Side-chain recognition between a minibinder and a pyrroline-5-carboxylate reductase domain

The target was a Xanthomonadaceae protein containing the catalytic N-terminal domain of pyrroline-5-carboxylate reductase. Its site comprised two stretches of strand, adjoining loops and parts of nearby helices, and a 72-residue minibinder lay across it.

Target sequence: MTLPSSPAPSAAITAFVGGGNMARSLIAGLIRQGVPAASIRVAEPVAELRDALSRDFGVHAVEQARSAVDGAAIWVLAVKPQVLPAVCAQLADLAQAQQPLLLSIAAGITAPQLERWSGGELAVVRAMPNTPALLGAGVTGLYANPRVSDVQRAQQPACWRAPVSPSGSTTRRRWMR

Starting binder: RRLLDANRLPDENVEIEMRFYETEDGGIEVEVTVRAKTPVEVEVVFPGLRKVVFIKVDKNGTKTYRVYIPKR

Predicted starting complex, target first:
């Protein structure tokens, strides 16, 4: 009964856990890259910060992390590292049931630590954004653990991947090598 | 040349280090070093250069990629 192939993939839902300055910076980047605000959710317990996120970016800001991440393909862990173990533990049942891609910018927390705290093996991307003042545009390093699938790679937000260029190259084959 | 900044991202089987140097002409030299215990591919995105680099490192290997970003 299911019709043939689904339509072209719509933007995956990206959920931010934490709405502080780093999350704001990343969200601003996604919006500038043309990611629909409707595909972005943010969990932030402070009402003033939620209101600012909705006002400034049009994203769906909620108080509870579980409400933001439920059903989201990508979970961006944008809380301070010291609270990350507790946050992962609180979301572990959902993470195991839904198998999202976890994206972390925490410098001192490894992919295996995130997996353990989240209840088991998961797809993890570690991102290392760097914006020395003289560079202007920054440089981002990305490490994907072995559990990240090709589908999940394609769903990653454009602001930390090279834009796919139609200029006479098959960028997807190059990136997947 | 002068070191402006250095950052590391250690993980179980890989370490990414980025060092940023100011050159005498005011540009930036970026050194990306990847050390791997197991075979790995690291993606580095340079939006200002419209460039993406994949650094493939063999088991127990180390590679350094260098790029120059001109003064704007």
């Amino acid at each position: 009964m299911t019709l043939p192939s689904s339509p072209a993939p719509s933007a995956a839902i990206t959920a931010f856990v934490g709405g502080g300055n780093m999350a704001r910076s990343l969200i601003a980047g996604l919006i500038r890259q043309g990611v629909p605000a409707a595909s972005i959710r943010v969990a932030e317990p402070v009402a003033e910060l939620r209101d600012a996120l909705s006002r400034d970016f049009g994203v769906h800001a909620v108080e509870q992390a579980r409400s933001a991440v439920d059903g989201a393909a990508i979970w961006v862990l944008a809380v301070k590292p010291q609270v990350l173990p507790a946050v992962c533990a609180q979301l572990a049942d959902l993470a195991q049931a839904q198998q999202p891609l976890l994206l972390s910018i925490a410098a001192g927390i490894t992919a295996p630590q995130l997996e353990r705290w989240s209840g088991g093996e998961l797809a993890v991307v570690r991102a290392m954004p760097n914006t020395p003042a003289l560079l202007g545009a920054g440089v981002t390093g990305l490490y994907a653990n072995p559990r990240v699938s090709d589908v999940q790679r394609a769903q990653q937000p454009a602001c930390w991947r090279a834009p796919v260029s139609p200029s006479g190259s098959t960028t997807r084959r190059r990136w997947m090598r | 040349r002068r070191l402006l900044d250095a950052n590391r991202l250690p993980d179980e089987n890989v370490e990414i280090e980025m060092r940023f140097y100011e050159t005498e002409d005011g540009g930036i030299e970026v050194e990306v070093t990847v050390r791997a215990k197991t075979p790995v591919e690291v993606e580095v995105v340079f939006p200002g250069l419209r460039k993406v680099v994949f650094i493939k490192v063999d088991k127990n290997g180390t590679k350094t990629y260098r790029v120059y970003i001109p003064k704007r």

All structures and binding outcomes here came from prediction, and none was measured experimentally. Residues numbered above 100 belong to the target, and the rest to the binder. Each mutant was made from, and compared with, the current lead, which at first was the starting design.

The L9F mutant looked like a wash in the prediction. In the binder's first strand, L9 had rested against the target's R126 and M128. The phenylalanine kept M128 and exchanged R126 for N130. The binder shifted, M18 left M128, F20 left L135, and E12 came near the like-charged E115. The ring's new contact may have offset these costs, and leucine was retained.

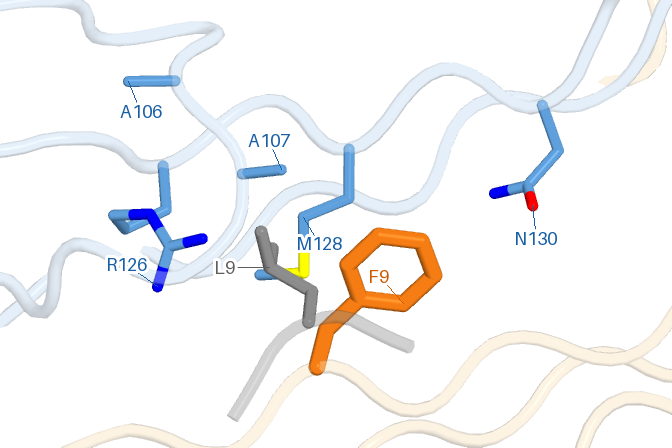
L9F is shown with target residues R126, M128 and N130, with the old side chain gray, the new one orange and the target blue, as in all the close-ups. Only one of the repeated predictions is pictured each time, with dashes for its possible hydrogen bonds; the description keeps to bonds found in a majority of the models.

L9I gave a far worse predicted binder. Isoleucine also kept M128 and lost R126, and M18 again parted from M128, but nothing was gained in return. Branching next to the backbone probably made this isomer a poor fit for the space leucine had filled.

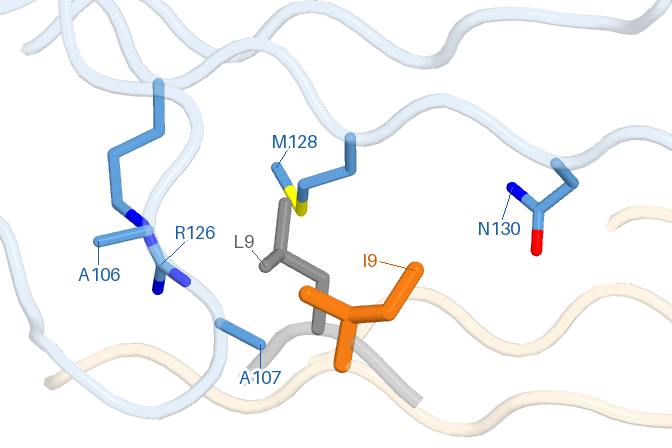
L9I is shown with target residues R126, M128 and N130.

The I16T/V45I pair was predicted to reduce affinity sharply. In the second strand, threonine still touched M128, though with a smaller, more polar side chain. In the fourth, I45 kept R161 and reached W160, but the backbone hydrogen bond from V45 to T140 disappeared. Poorer nonpolar packing or disturbed strand pairing could have been responsible, and the two mutations were not separated.

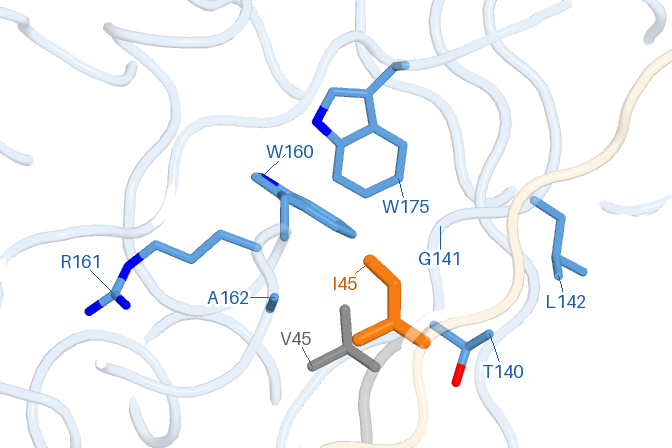
V45I is shown with target residues including T140, W160 and R161.

In the P10V variant, the modelled interaction with the target was strengthened. Both residues made a backbone hydrogen bond to R126, so the contacts did not explain the gain, although the binder shifted. Valine suits an extended backbone better than proline and may have let the first strand settle more comfortably. This mutant became the current lead.

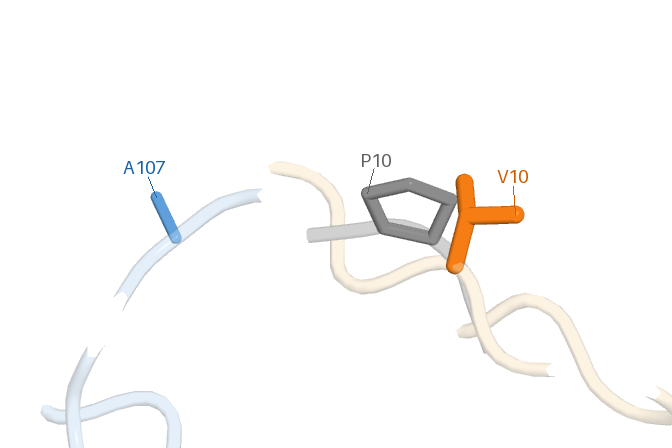
P10V is shown with target residue A107.

Predicted binding improved after D5Q/E43T. In the first strand, D5 had lacked a stable partner, whereas the longer, neutral glutamine reached the target's P132. In the fourth, threonine preserved the backbone hydrogen bond and packing with L142 and added A162, while giving up the glutamate's salt bridge to R161. The binder moved, bringing E22 against L134 and taking V45 away from R161. That salt bridge was evidently dispensable in this combination, but neither mutation could be credited alone. Both were carried forward.

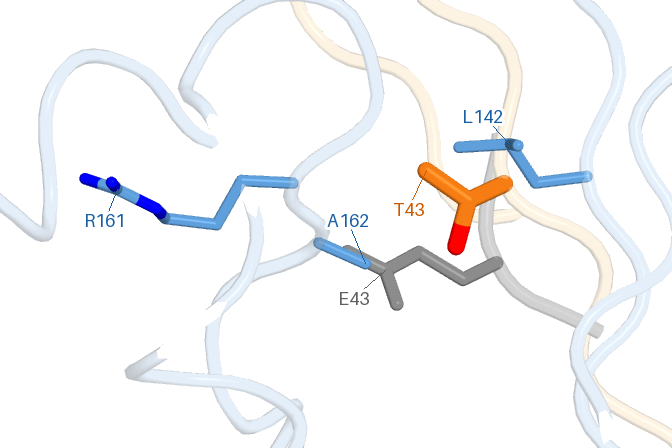
E43T is shown with target residues L142, R161 and A162.

The R72T mutant appeared to make little difference to predicted binding. The binder's terminal arginine had only grazed G136, and threonine found no lasting partner. This loop position probably contributed little, and the current lead was kept.

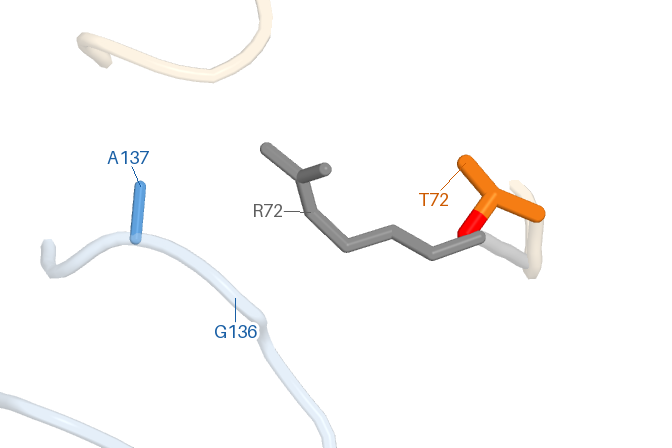
R72T is shown with target residues G136 and A137.

K51Y brought essentially no change in computed binding. In the fifth strand, lysine had touched T171, while tyrosine lay against R172 and R174. The target's W175 also gained a contact with V45 and a backbone hydrogen bond with R50. Aromatic rings often pair well with arginine, yet these additions gave no net advantage and the mutation was not adopted.

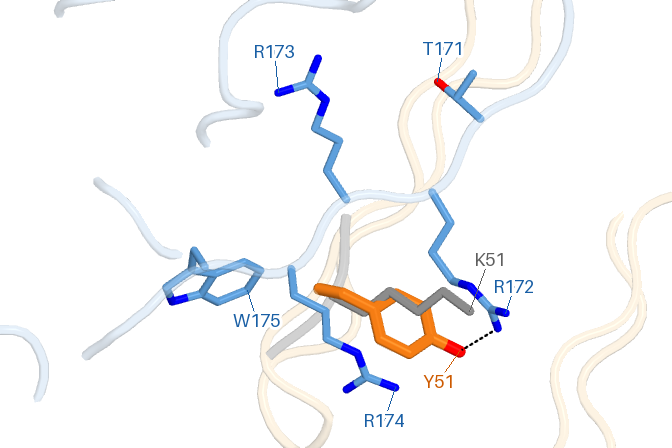
K51Y is shown with target residues T171 through W175.

V40L was predicted to be roughly neutral for affinity. Valine in the fourth strand had touched the target's Y143, and leucine no longer did so consistently. Elsewhere, Q5 gained a hydrogen bond to N130. Either the lost contact was minor or the new bond compensated for it. Valine stayed.

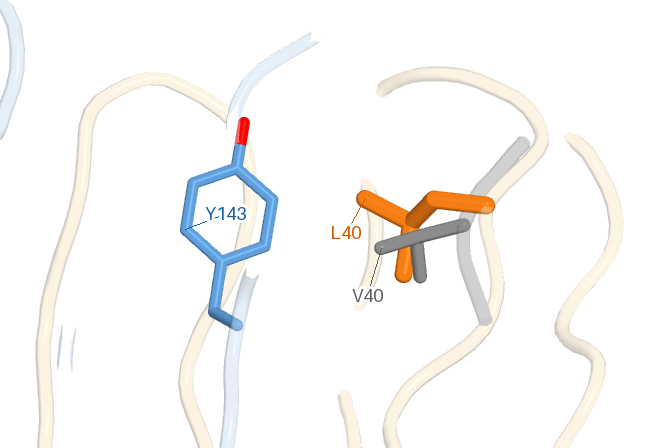
V40L is shown with target residue Y143.

In the I28F/V42W variant, the predicted interaction was greatly weakened. I28, in the third strand, had met both L134 and L135 of a target loop, but phenylalanine met only L134. In the fourth strand, tryptophan reached L142 and Y143, where valine had merely brushed L142. The binder shifted and lost the hydrogen bond from N7 to N130, along with the contacts of D11 with A111 and F20 with P132. The added bulk, at one position or both, may have pushed distant parts of the interface out of place.

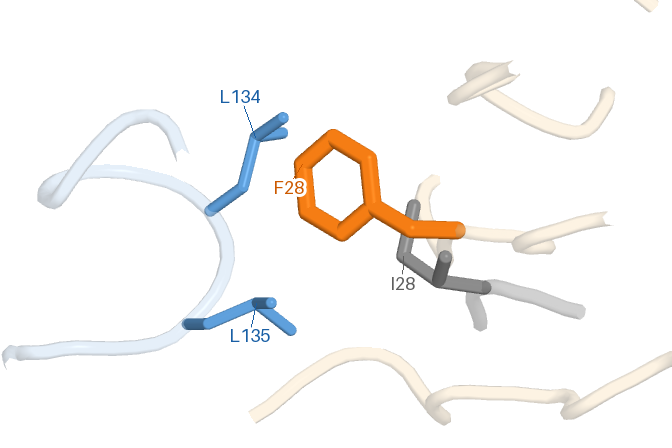
I28F is shown with target residues L134 and L135.

Modelled binding deteriorated after L9V/I28V. V28 retained both target leucines, but V9 touched only M128, having lost R126, and N7 also drew away from M128. As with isoleucine, a residue branched near the backbone at position 9 gave up a contact without replacing it. This made L9V the likelier cause, although the smaller side chain at 28 may have contributed.

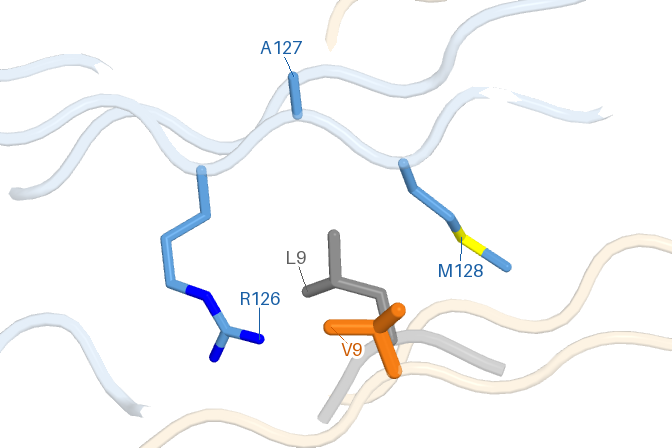
L9V is shown with target residues R126, A127 and M128.

The D11T mutant looked like a large step backward in the prediction. At the end of the first strand, aspartate had formed a salt bridge with R126, accepted a hydrogen bond from the backbone of A111, and nestled among T110, A111 and Y143. With threonine, the binder could not be placed reliably at all. A neutral hydroxyl cannot reproduce a carboxylate's charge pairing, which suggested that D11 anchored the complex.

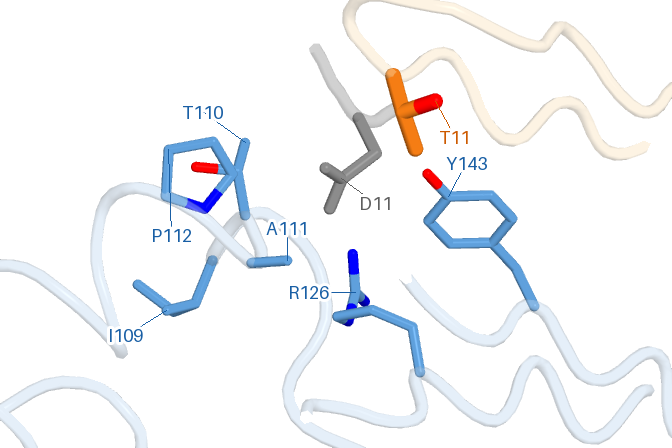
D11T is shown with target residues including T110, A111, R126 and Y143.

Q5E/F20G yielded a worse predicted binder. F20, in the second strand, had spanned N130, P132, L135 and V139, and glycine maintained none of these contacts. Glutamate at 5 touched T131 in place of P132. The binder shifted, L4 and E22 both left L134, and N7 lost its hydrogen bond to N130. Removing the ring plausibly emptied a largely nonpolar patch, though the new charge could have shared the blame.

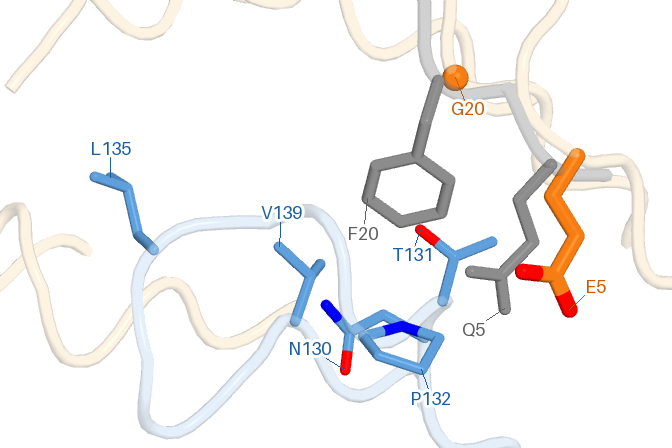
Q5E/F20G is shown with target residues N130, T131, P132, L135 and V139.

F20Y was predicted to lower affinity. Of the phenylalanine's partners, tyrosine kept only N130, while Q5 lost P132 and I28 lost L134. The added hydroxyl may have been too bulky or too polar for this spot. Together with the glycine mutant, this pointed to a preference for an unsubstituted ring.

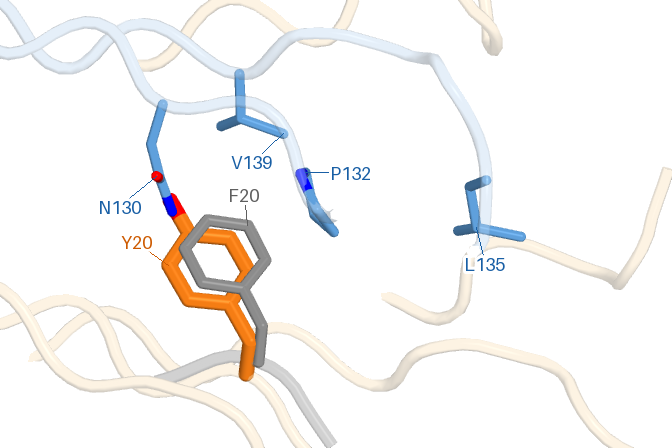
F20Y is shown with target residues N130, P132, L135 and V139.

In the V14I variant, the computed interaction was weakened. Both side chains lay against Y143 from the binder's second strand, so the contacts offered no clear explanation. The space beside the target's ring may have been too tight for another carbon.

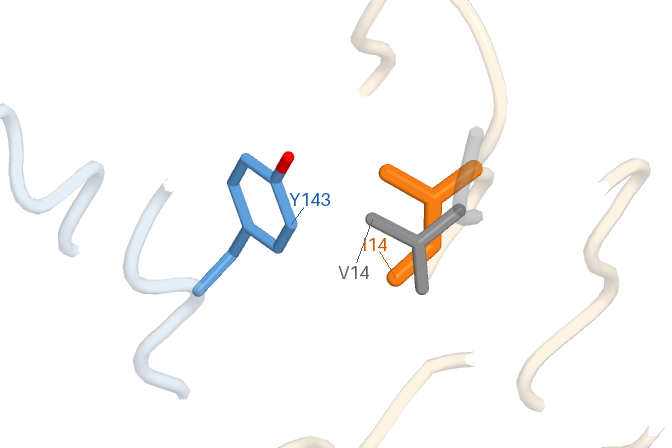
V14I is shown with target residue Y143.

Binding was predicted to improve after V52I. In the fifth strand, valine had made a backbone hydrogen bond with R172. Isoleucine gave this up and settled against R161 and W175. The tryptophan ring and the aliphatic stem of arginine both offer nonpolar surface, and covering them probably outweighed the lost bond. This mutant became the current lead.

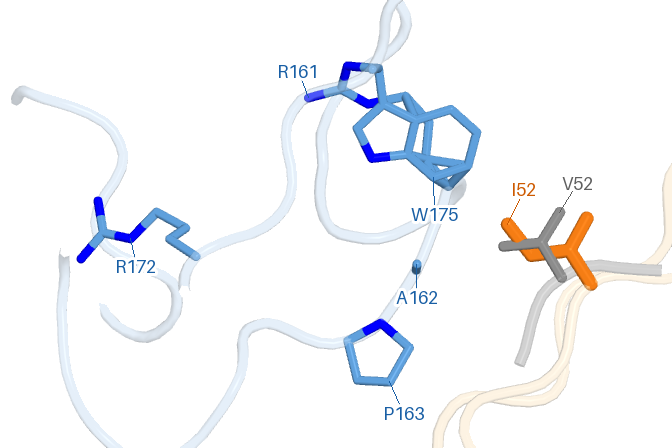
V52I is shown with target residues including R161, R172 and W175.

The V14L mutant looked like a setback for predicted binding. Leucine still touched Y143, while N7 moved its packing from M128 to N130. Since isoleucine and leucine both fell short despite their different branching, size seemed the likeliest limitation at position 14.

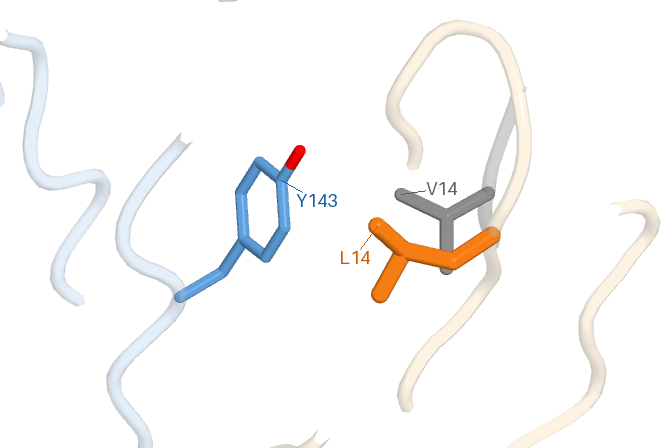
V14L is shown with target residue Y143.

R50G left expected binding about where it was. This fifth-strand arginine had no persistent target partner, and glycine came only marginally into contact with W175. The side chain appeared unnecessary for recognition, but removing it offered no benefit, so it remained.

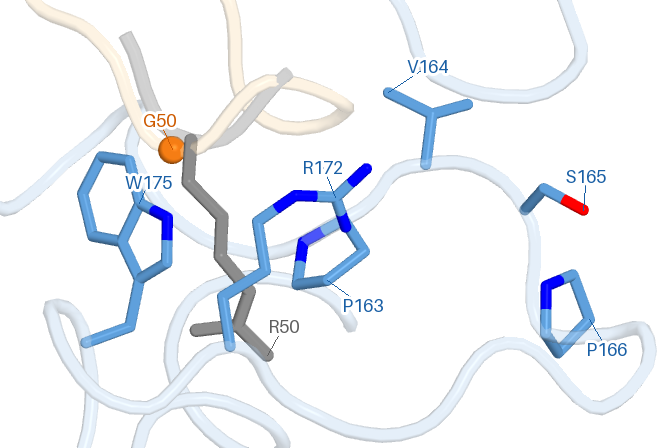
R50G is shown with target residues including P163, R172 and W175.

N7E was predicted to reduce affinity. In the first strand, asparagine had leaned on M128 and formed a hydrogen bond with N130, whereas glutamate made only glancing contact with either. The longer, charged side chain, unable to donate a hydrogen bond, probably matched this neutral pair less well.

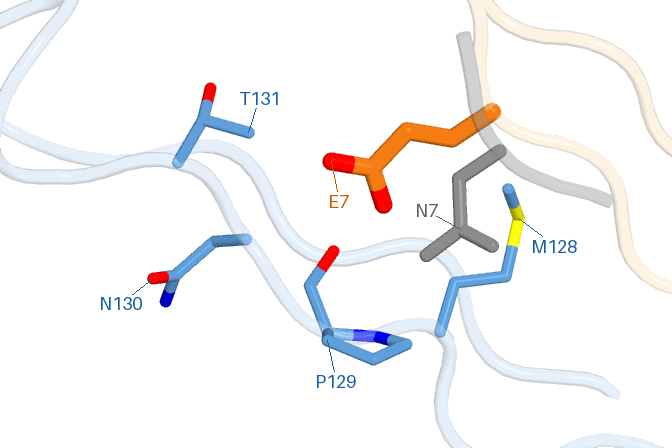
N7E is shown with target residues M128 through T131.

The best design overall was therefore the V52I mutant, which carried D5Q/P10V/E43T/V52I relative to the start. It was predicted to bind far better than the starting design, and its interface was modelled with confidence.

Final binder: RRLLQANRLVDENVEIEMRFYETEDGGIEVEVTVRAKTPVEVTVVFPGLRKIVFIKVDKNGTKTYRVYIPKR

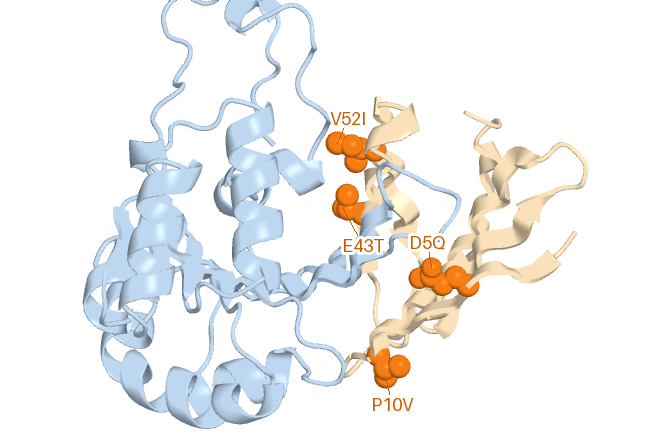
The whole final complex is shown with the target pale blue, the binder pale orange and the side chains that differ from the start as orange spheres.

For this target, the predictions favored an aspartate at binder position 11, paired with R126 and the backbone of A111, and a short amide at 7 to bond with N130. They favored leucine at 9 against R126 and M128, with phenylalanine tolerated, phenylalanine at 20 over P132 and V139, and a small valine at 14 beside Y143. Nonpolar residues at 16, 18, 28, 46 and 69 covered M128, L134, L135 and V139, while the backbone at 43 and 45 paired with L142 and T140. The predicted gains came from valine at 10, glutamine at 5 together with threonine at 43, and isoleucine at 52 against R161 and W175.

The predictions argued against replacing the carboxylate at 11, branching near the backbone at 9, enlarging 14, adding a hydroxyl at 20 and placing glutamate at 7. They also disfavored the paired changes I16T/V45I, I28F/V42W and Q5E/F20G. The substitutions tried at 40, 50, 51 and 72 made little difference. Overall, they favored a precise polar anchor and closely fitted nonpolar side chains over additional bulk.